Redesigning a nanobody against a bacterial DNA-binding protein

The target was a bacterial DNA-binding protein, or possibly one domain of it. Its site lay mostly on helices, with a few loop residues, and mixed aromatic and small nonpolar side chains with charged ones.

Target sequence: MPKTKNLGIDLTPPAEVALAAEKGLALRRKYKRGGTNVGVARARDLKGRKSLSTQTIKRMVYFFQRHEIDKQAENFGNEDDPSAGYVAWLLWGGDPGRAWAEKLAAEIKASEGKPKDG

The starting binder, a 123-residue nanobody: QVQLQESGGGLVQPGGSLRLSCAASGFTLSNYPMSWVRQAPGEGREWVSDIGPRYGFTFYADSVKGRFTIARDNVKNTLYLLMDSLKSDDTAVYYCARVAPGGSDDEDDYDHWGQGTQVTVSS

The predicted pose of the binder on its target:
């Protein structure tokens, strides 16, 4: 089993992603809103800086693409009265997580070399 | 104005194959996450597969992983579900659906559905 060549991509969350996830967990505890059990589990893995699977990176990209519209809410980014969408955004790694996942998405797509998307 | 039209269903023996198509109009397929969802008689809807926008990452329910393939043809603006090694448990109406933006972080919500196409796997 080739351990690194197809997977020469570092899938460990950077520190700034872990910090965003930690903030998401703190805000969720304080305000009792945002995210689901999946989002909480994601945040725990990101906060712990556990090496992720490529499947998880793909799901992060999917989450951020689906939830871009949440940034239009007036309370998005407001830590003193956060929108549910902002809390969820942070649980998934926030803007640092989005940037990180998008960077990895291009590398993962190239390494898979296969899907027909015209 | 958004429309989704499925086709390609039919009767097939166990172990057989089918290719479902979903022609989309009124929007560009590659800009939205798209799903196949199925509903067996007397059952709730069961998610089958997703394809994400732009990168086209694919996701599958465990029950179909390794047997089904979701694909997108951006020139024809058409979504496909290639089904191999069909089993009687795959008998259902298959819908293509457009994933709505926002919503739950662990459940897709859909803003448009096709009419469905029947797949029947019988011995």
């Amino acid at each position: 089993m080739p351990k690194t060549k197809n997977l020469g991509i570092d899938l460990t969350p950077p520190a700034e992603v872990a910090l965003a996830a930690e903030k998401g967990l703190a805000l969720r505890r304080k305000y009792k809103r945002g995210g689901t059990n999946v989002g909480v589990a994601r945040a725990r893995d990101l906060k712990g800086r556990k090496s992720l699977s490529t499947q998880t990176i793909k799901r992060m990209v999917y989450f951020f693409q689906r939830h871009e519209i949440d940034k239009q809410a007036e309370n998005f980014g407001n830590e003193d009265d956060p929108s549910a969408g902002y809390v969820a955004w942070l649980l998934w790694g926030g803007d640092p997580g989005r940037a990180w996942a998008e960077k990895l998405a291009a590398e993962i797509k190239a390494s898979e070399g296969k899907p027909k998307d015209g | 104005q958004v429309q989704l039209q499925e086709s390609g269903g039919g009767l097939v023996q166990p172990g057989g194959s089918l290719r479902l198509s979903c022609a989309a109009s009124g929007f560009t397929l590659s800009n939205y996450p798209m799903s196949w969802v199925r509903q067996a008689p007397g059952e709730g809807r069961e998610w089958v597969s997703d394809i994400g926008p732009r990168y086209g990452f694919t996701f599958y329910a465990d029950s179909v992983k390794g047997r089904f393939t979701i694909a997108r043809d951006n020139v024809k603006n058409t979504l496909y579900l290639l089904m191999d090694s069909l089993k009687s448990d795959d008998t259902a109406v298959y819908y293509c659906a457009r994933v709505a933006p926002g919503g739950s972080d662990d459940e897709d919500d859909y803003d448009h559905w096709g009419q469905g196409t029947q797949v029947t796997v019988s011995s």

Residues are numbered sequentially along each chain, not by an antibody scheme. Every structure and outcome here was computed, and none came from an assay. Each variant was built on the best design so far, called the template, and compared with it.

The first replacement, Y to L at position 55 in CDR2, appeared to compromise predicted binding severely. The tyrosine had rested against target V61 and A105, with a backbone hydrogen bond to K109. The leucine variant could not be placed reliably, so one can only infer that a branched side chain was a poor substitute for the flat ring.

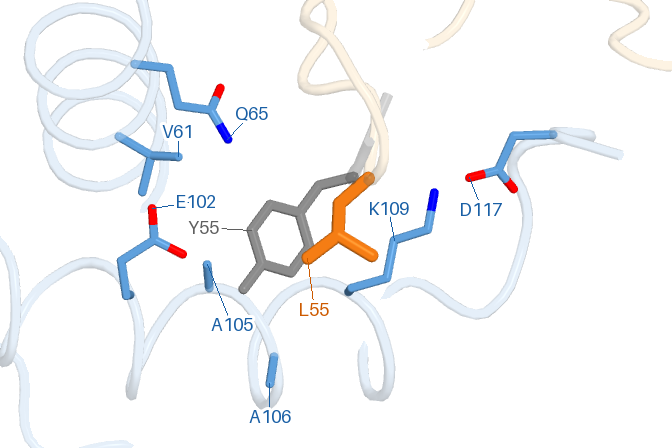
Y to L at position 55, laid onto the template's pose near target V61, A105 and K109, with the old side chain gray, the new one orange and target residues blue. In every panel, a dashed line is a polar contact in that particular model; the text goes by what most predictions agree on, which may be fewer bonds.

The binder bearing F to I at position 59 in CDR2 was predicted to engage the target far less tightly than the template did. The phenylalanine had lain across target Q55, K58, R59 and Y62. Isoleucine gave no dependable pose, perhaps because it was too small to span that surface.

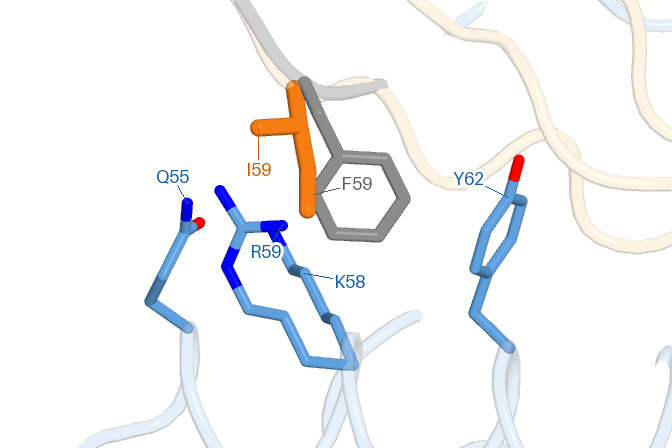
F to I at position 59, laid onto the template's pose beside target Q55, K58, R59 and Y62.

Modelled binding with Y to H at position 55 worsened sharply, and the binder's placement became uncertain. Histidine kept a ring, but a smaller, more polar one that probably suited target V61 and A105 less well.

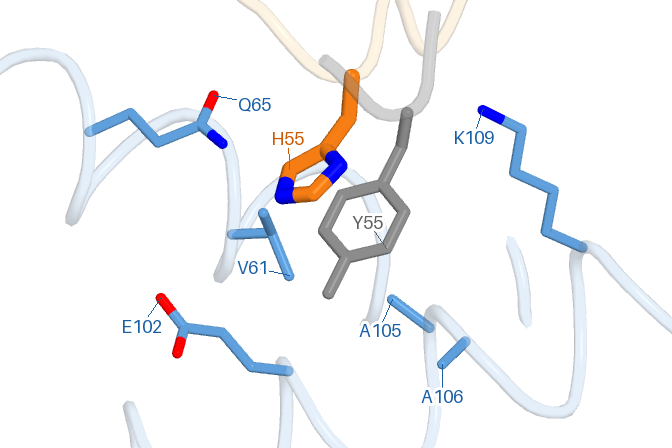
Y to H at position 55, near target V61, A105 and K109.

Set against the template, the variant with P to I at position 33 in CDR1 was predicted to bind far more weakly. The proline had touched target Y62. With no trustworthy structure for the variant, contacts could not explain the drop, and the starting design remained the template.

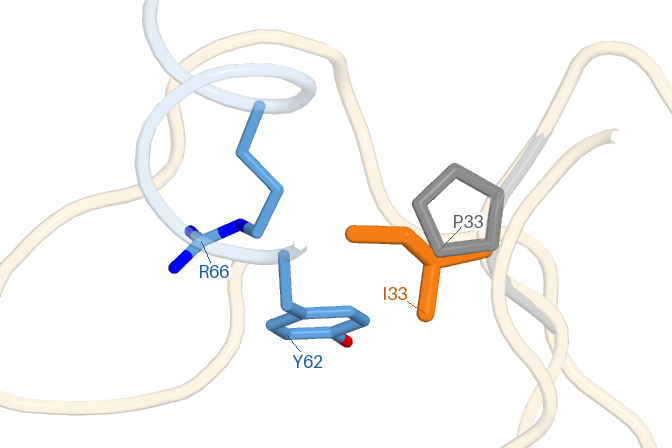
P to I at position 33, laid onto the template's pose beside target Y62 and R66.

The variant with Y to F at position 55 engaged the target about as strongly as the template did in the predictions. Phenylalanine kept the contacts with target V61, A105 and K109 and added A106, while binder E107 gained a backbone hydrogen bond to target R66. This suggested that the six-membered ring mattered more than the hydroxyl. The template kept its tyrosine.

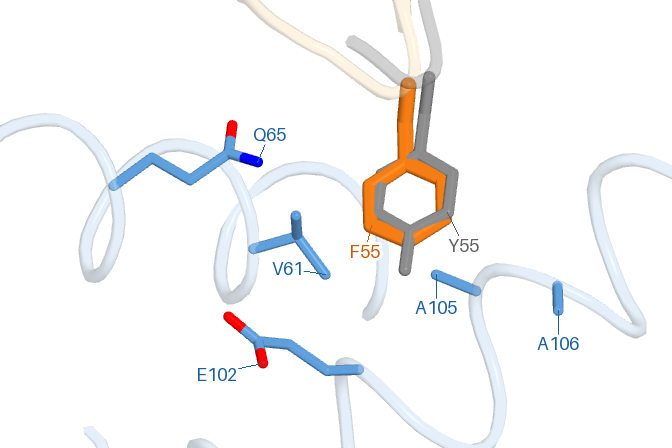
Y to F at position 55, near target V61, A105 and A106.

Replacing D with Y at position 108 in CDR3 appeared to boost predicted binding. The aspartate had formed a salt bridge with target R66 and a hydrogen bond to Y62, whereas tyrosine packed against both. Binder D105 gained hydrogen bonds involving the backbone with target G39 and R66, and binder G102 lost one to R66. A broad ring can lie against both arginine and tyrosine, which may have outweighed the lost charge pairing. This variant became the template.

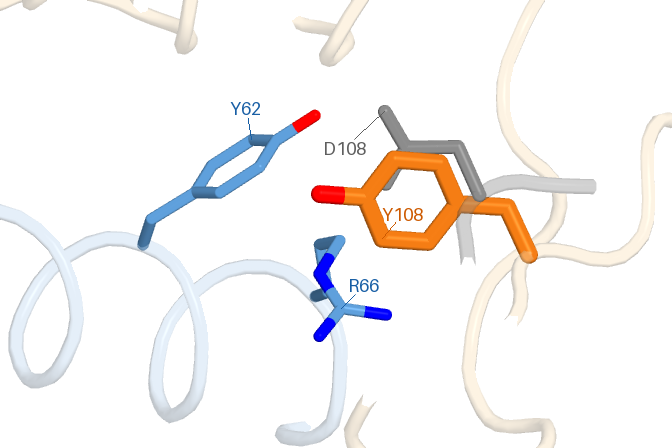
D to Y at position 108, beside target Y62 and R66.

The binder bearing D to N at position 106 in CDR3 was expected to engage the target about as tightly as the template did. Both side chains sat against target T36 and V38, so the charge seemed dispensable. A backbone hydrogen bond to target R66 shifted from binder D105 to G102. The replacement was not kept.

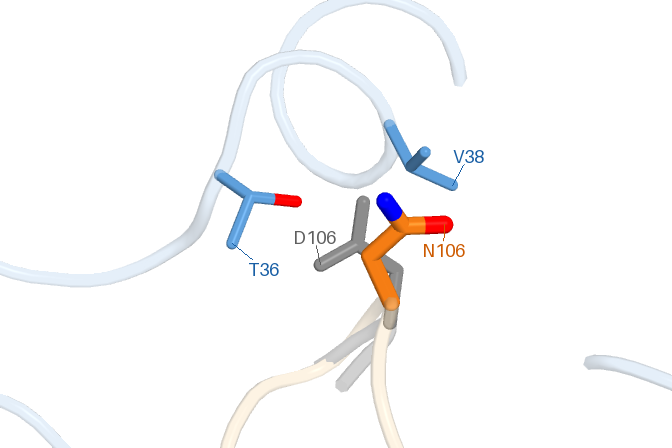
D to N at position 106, beside target T36 and V38.

Computed binding with F to I at position 57 in CDR2 worsened greatly. The phenylalanine had covered target K58, V61 and A105, and the variant had no reliable placement. Isoleucine is also nonpolar, so the ring's shape or reach probably mattered.

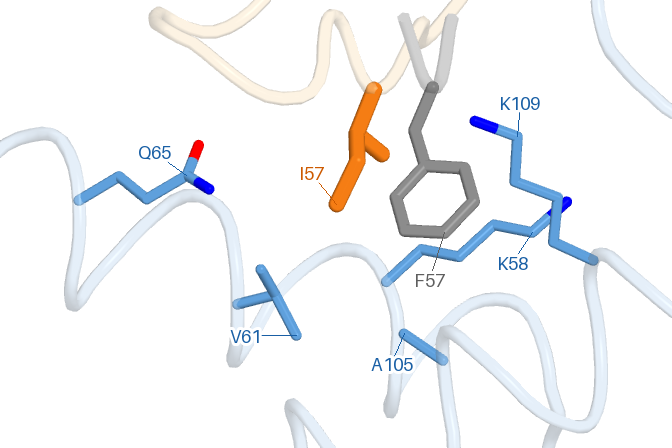
F to I at position 57, near target K58, V61 and A105.

Compared with the template, the variant with G to Y at position 102 in CDR3 was predicted to bind much more weakly. The glycine had hydrogen-bonded to target R66, backbone to backbone. No convincing pose emerged with tyrosine, possibly because that close approach required glycine's small size or flexibility.

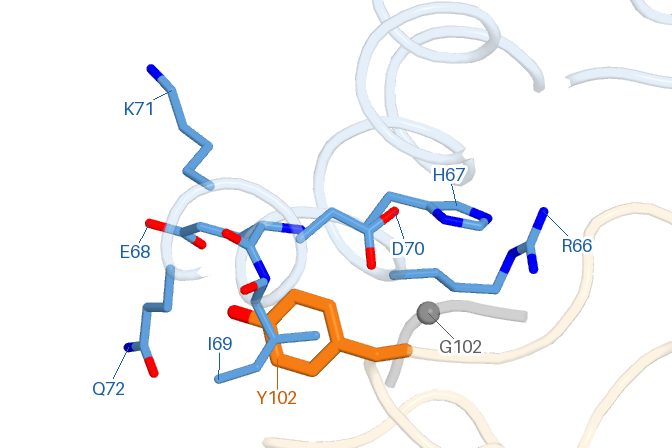
G to Y at position 102, laid onto the template's pose near target R66, H67 and I69.

The variant with D to T at position 105 in CDR3 engaged the target less strongly than the template did in the model. The aspartate had nestled among target G35, T36, F63 and W92, hydrogen-bonding to the T36 and W92 side chains and the T36 and G39 backbone. Threonine made only a backbone hydrogen bond to target H67, and binder Y55 lost its bond to target E102. This cluster of hydrogen-bond donors apparently favored a carboxylate.

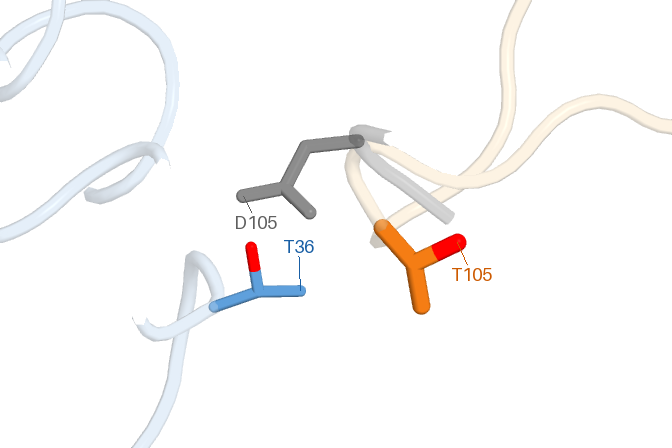
D to T at position 105 near target T36, with the template laid onto the variant's pose.

Replacing D with E at position 50 in CDR2 appeared to compromise predicted binding badly. The aspartate had touched and hydrogen-bonded to target Y62, but the variant could not be positioned with confidence. Since the charge was unchanged, glutamate's extra length was the likely problem.

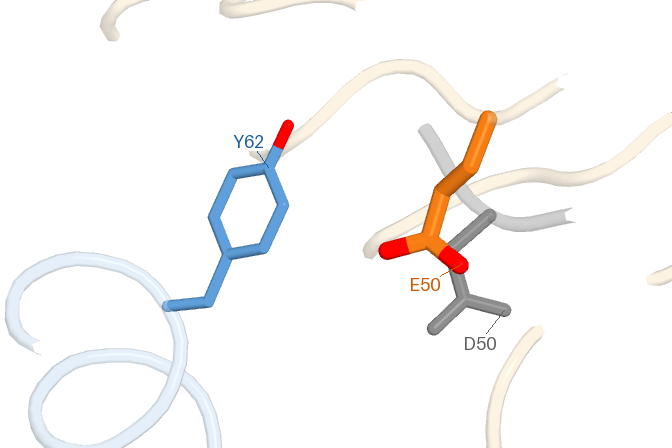
D to E at position 50, beside target Y62.

The binder bearing P to I at position 33, now alongside Y108, was predicted to engage the target far more tightly than the template did. Isoleucine met target Y62 and R66, as proline did in this template. Around it, backbone hydrogen bonds formed from binder N31 to target Q65 and from binder G52 and F57 to target Y62, while binder D50 lost its bond to Y62.

The same replacement had fared very poorly before, when the only sequence difference was at position 108. The two positions may therefore have cooperated around target Y62 and R66, although the uncertain earlier pose left that unproven. This variant became the template.

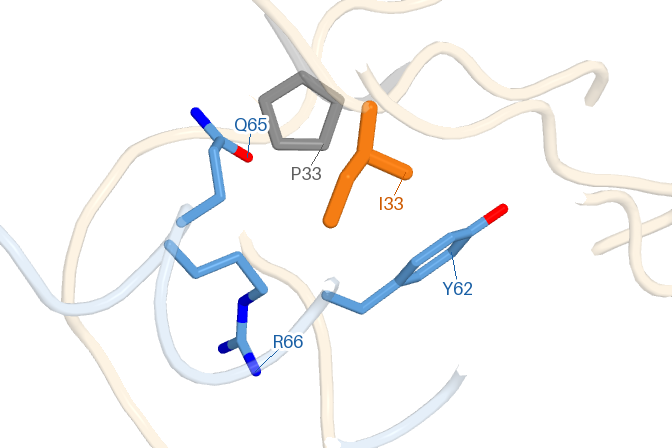
P to I at position 33, beside target Y62, Q65 and R66.

Modelled binding with F to Y at position 57 worsened steeply. The phenylalanine had been lodged against target K58, A105, I108 and K109, and tyrosine yielded no credible pose. Its hydroxyl may have lacked room or a partner, which, with the isoleucine result, suggested a close fit for phenylalanine.

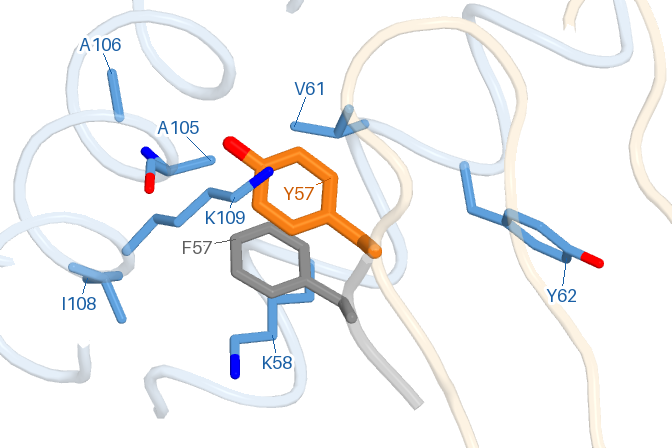
F to Y at position 57, near target K58, A105, I108 and K109.

Against the template, the variant combining P to R at position 53 in CDR2 with D to S at position 105 was predicted to bind far more weakly. The proline had rested on target Y62 and Q65, while arginine kept only Q65 and added hydrogen bonds to it. Serine gave up the aspartate's network around target T36 and W92 and merely grazed R66 and H67. That loss echoed the threonine variant, but neither replacement could be blamed alone.

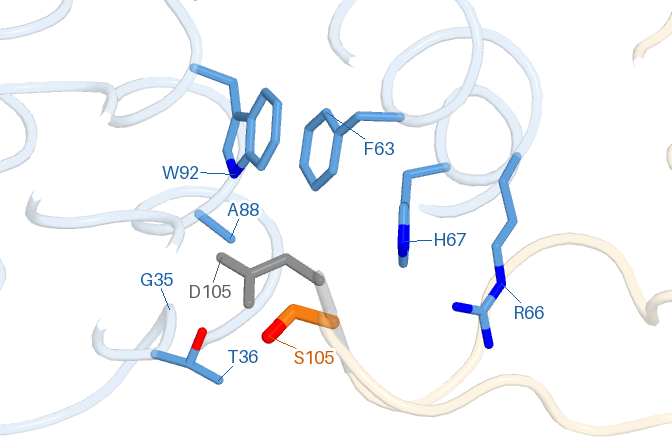
D to S at position 105, with target T36, R66, H67 and W92.

The variant with G to S at position 103 in CDR3 engaged the target less strongly than the template did in the predictions. Glycine had only brushed target R66 and H67. Serine made backbone hydrogen bonds to both, and binder D105 gained a salt bridge to R66. However, binder V99, G102 and S104 each lost a contact with that arginine, so the new bonds seemingly came at the cost of a better loop arrangement.

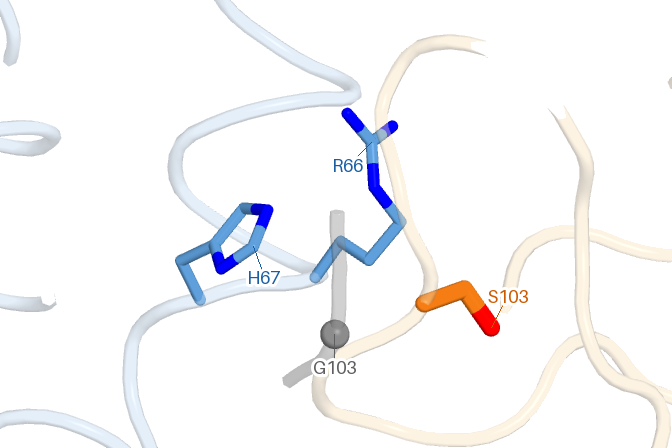
G to S at position 103, beside target R66 and H67.

Together, R to K at position 54 in CDR2 and D to G at position 106 appeared to boost predicted binding. Lysine preserved the salt bridge to target E102, while glycine surrendered a hydrogen bond to target T36 and most of the packing on T36 and V38. Binder N31, D105 and E107 also lost contacts. The contacts did not explain the gain, and neither replacement was tried alone. Both were carried forward.

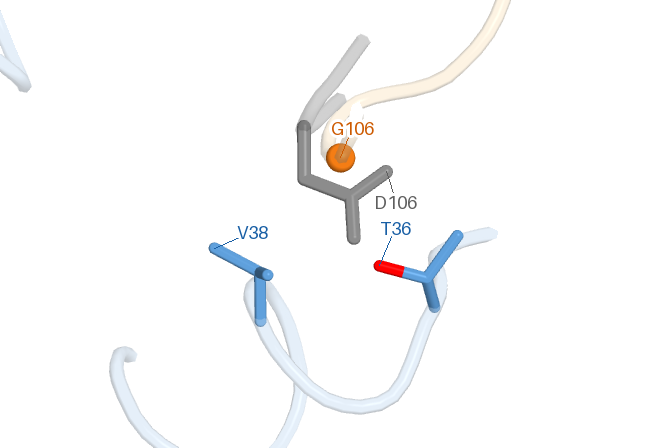
D to G at position 106, beside target T36 and V38.

That variant was the best design overall, differing from the start by I33, K54, G106 and Y108. It had a confidently modelled interface and was predicted to bind far better than the starting nanobody.

Final sequence: QVQLQESGGGLVQPGGSLRLSCAASGFTLSNYIMSWVRQAPGEGREWVSDIGPKYGFTFYADSVKGRFTIARDNVKNTLYLLMDSLKSDDTAVYYCARVAPGGSDGEYDYDHWGQGTQVTVSS

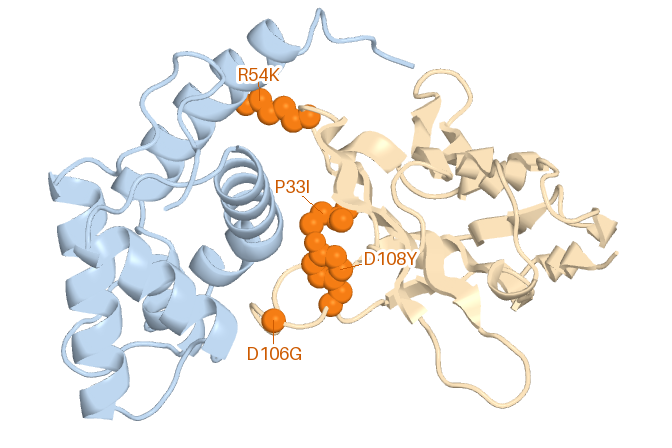
The final complex, with the target pale blue, the binder pale orange and side chains that differ from the start as orange spheres.

The predictions favored a binder that surrounded target Y62 and R66, with tyrosine at position 108 and, once that was present, isoleucine at 33. They also favored aromatic rings in CDR2 against the target's helices: tyrosine or phenylalanine at 55, and phenylalanine at 57 and 59. Binder D105 supplied a polar anchor at target T36 and W92, and a positive side chain at binder position 54 paired with target E102. Position 106 was more forgiving.

The changes to avoid, by these predictions, were trading those rings for branched side chains, putting histidine at 55 or tyrosine at 57, lengthening binder D50, and removing the carboxylate at 105. Glycine remained the favored choice at 102 and 103, where the binder's backbone ran close to target R66.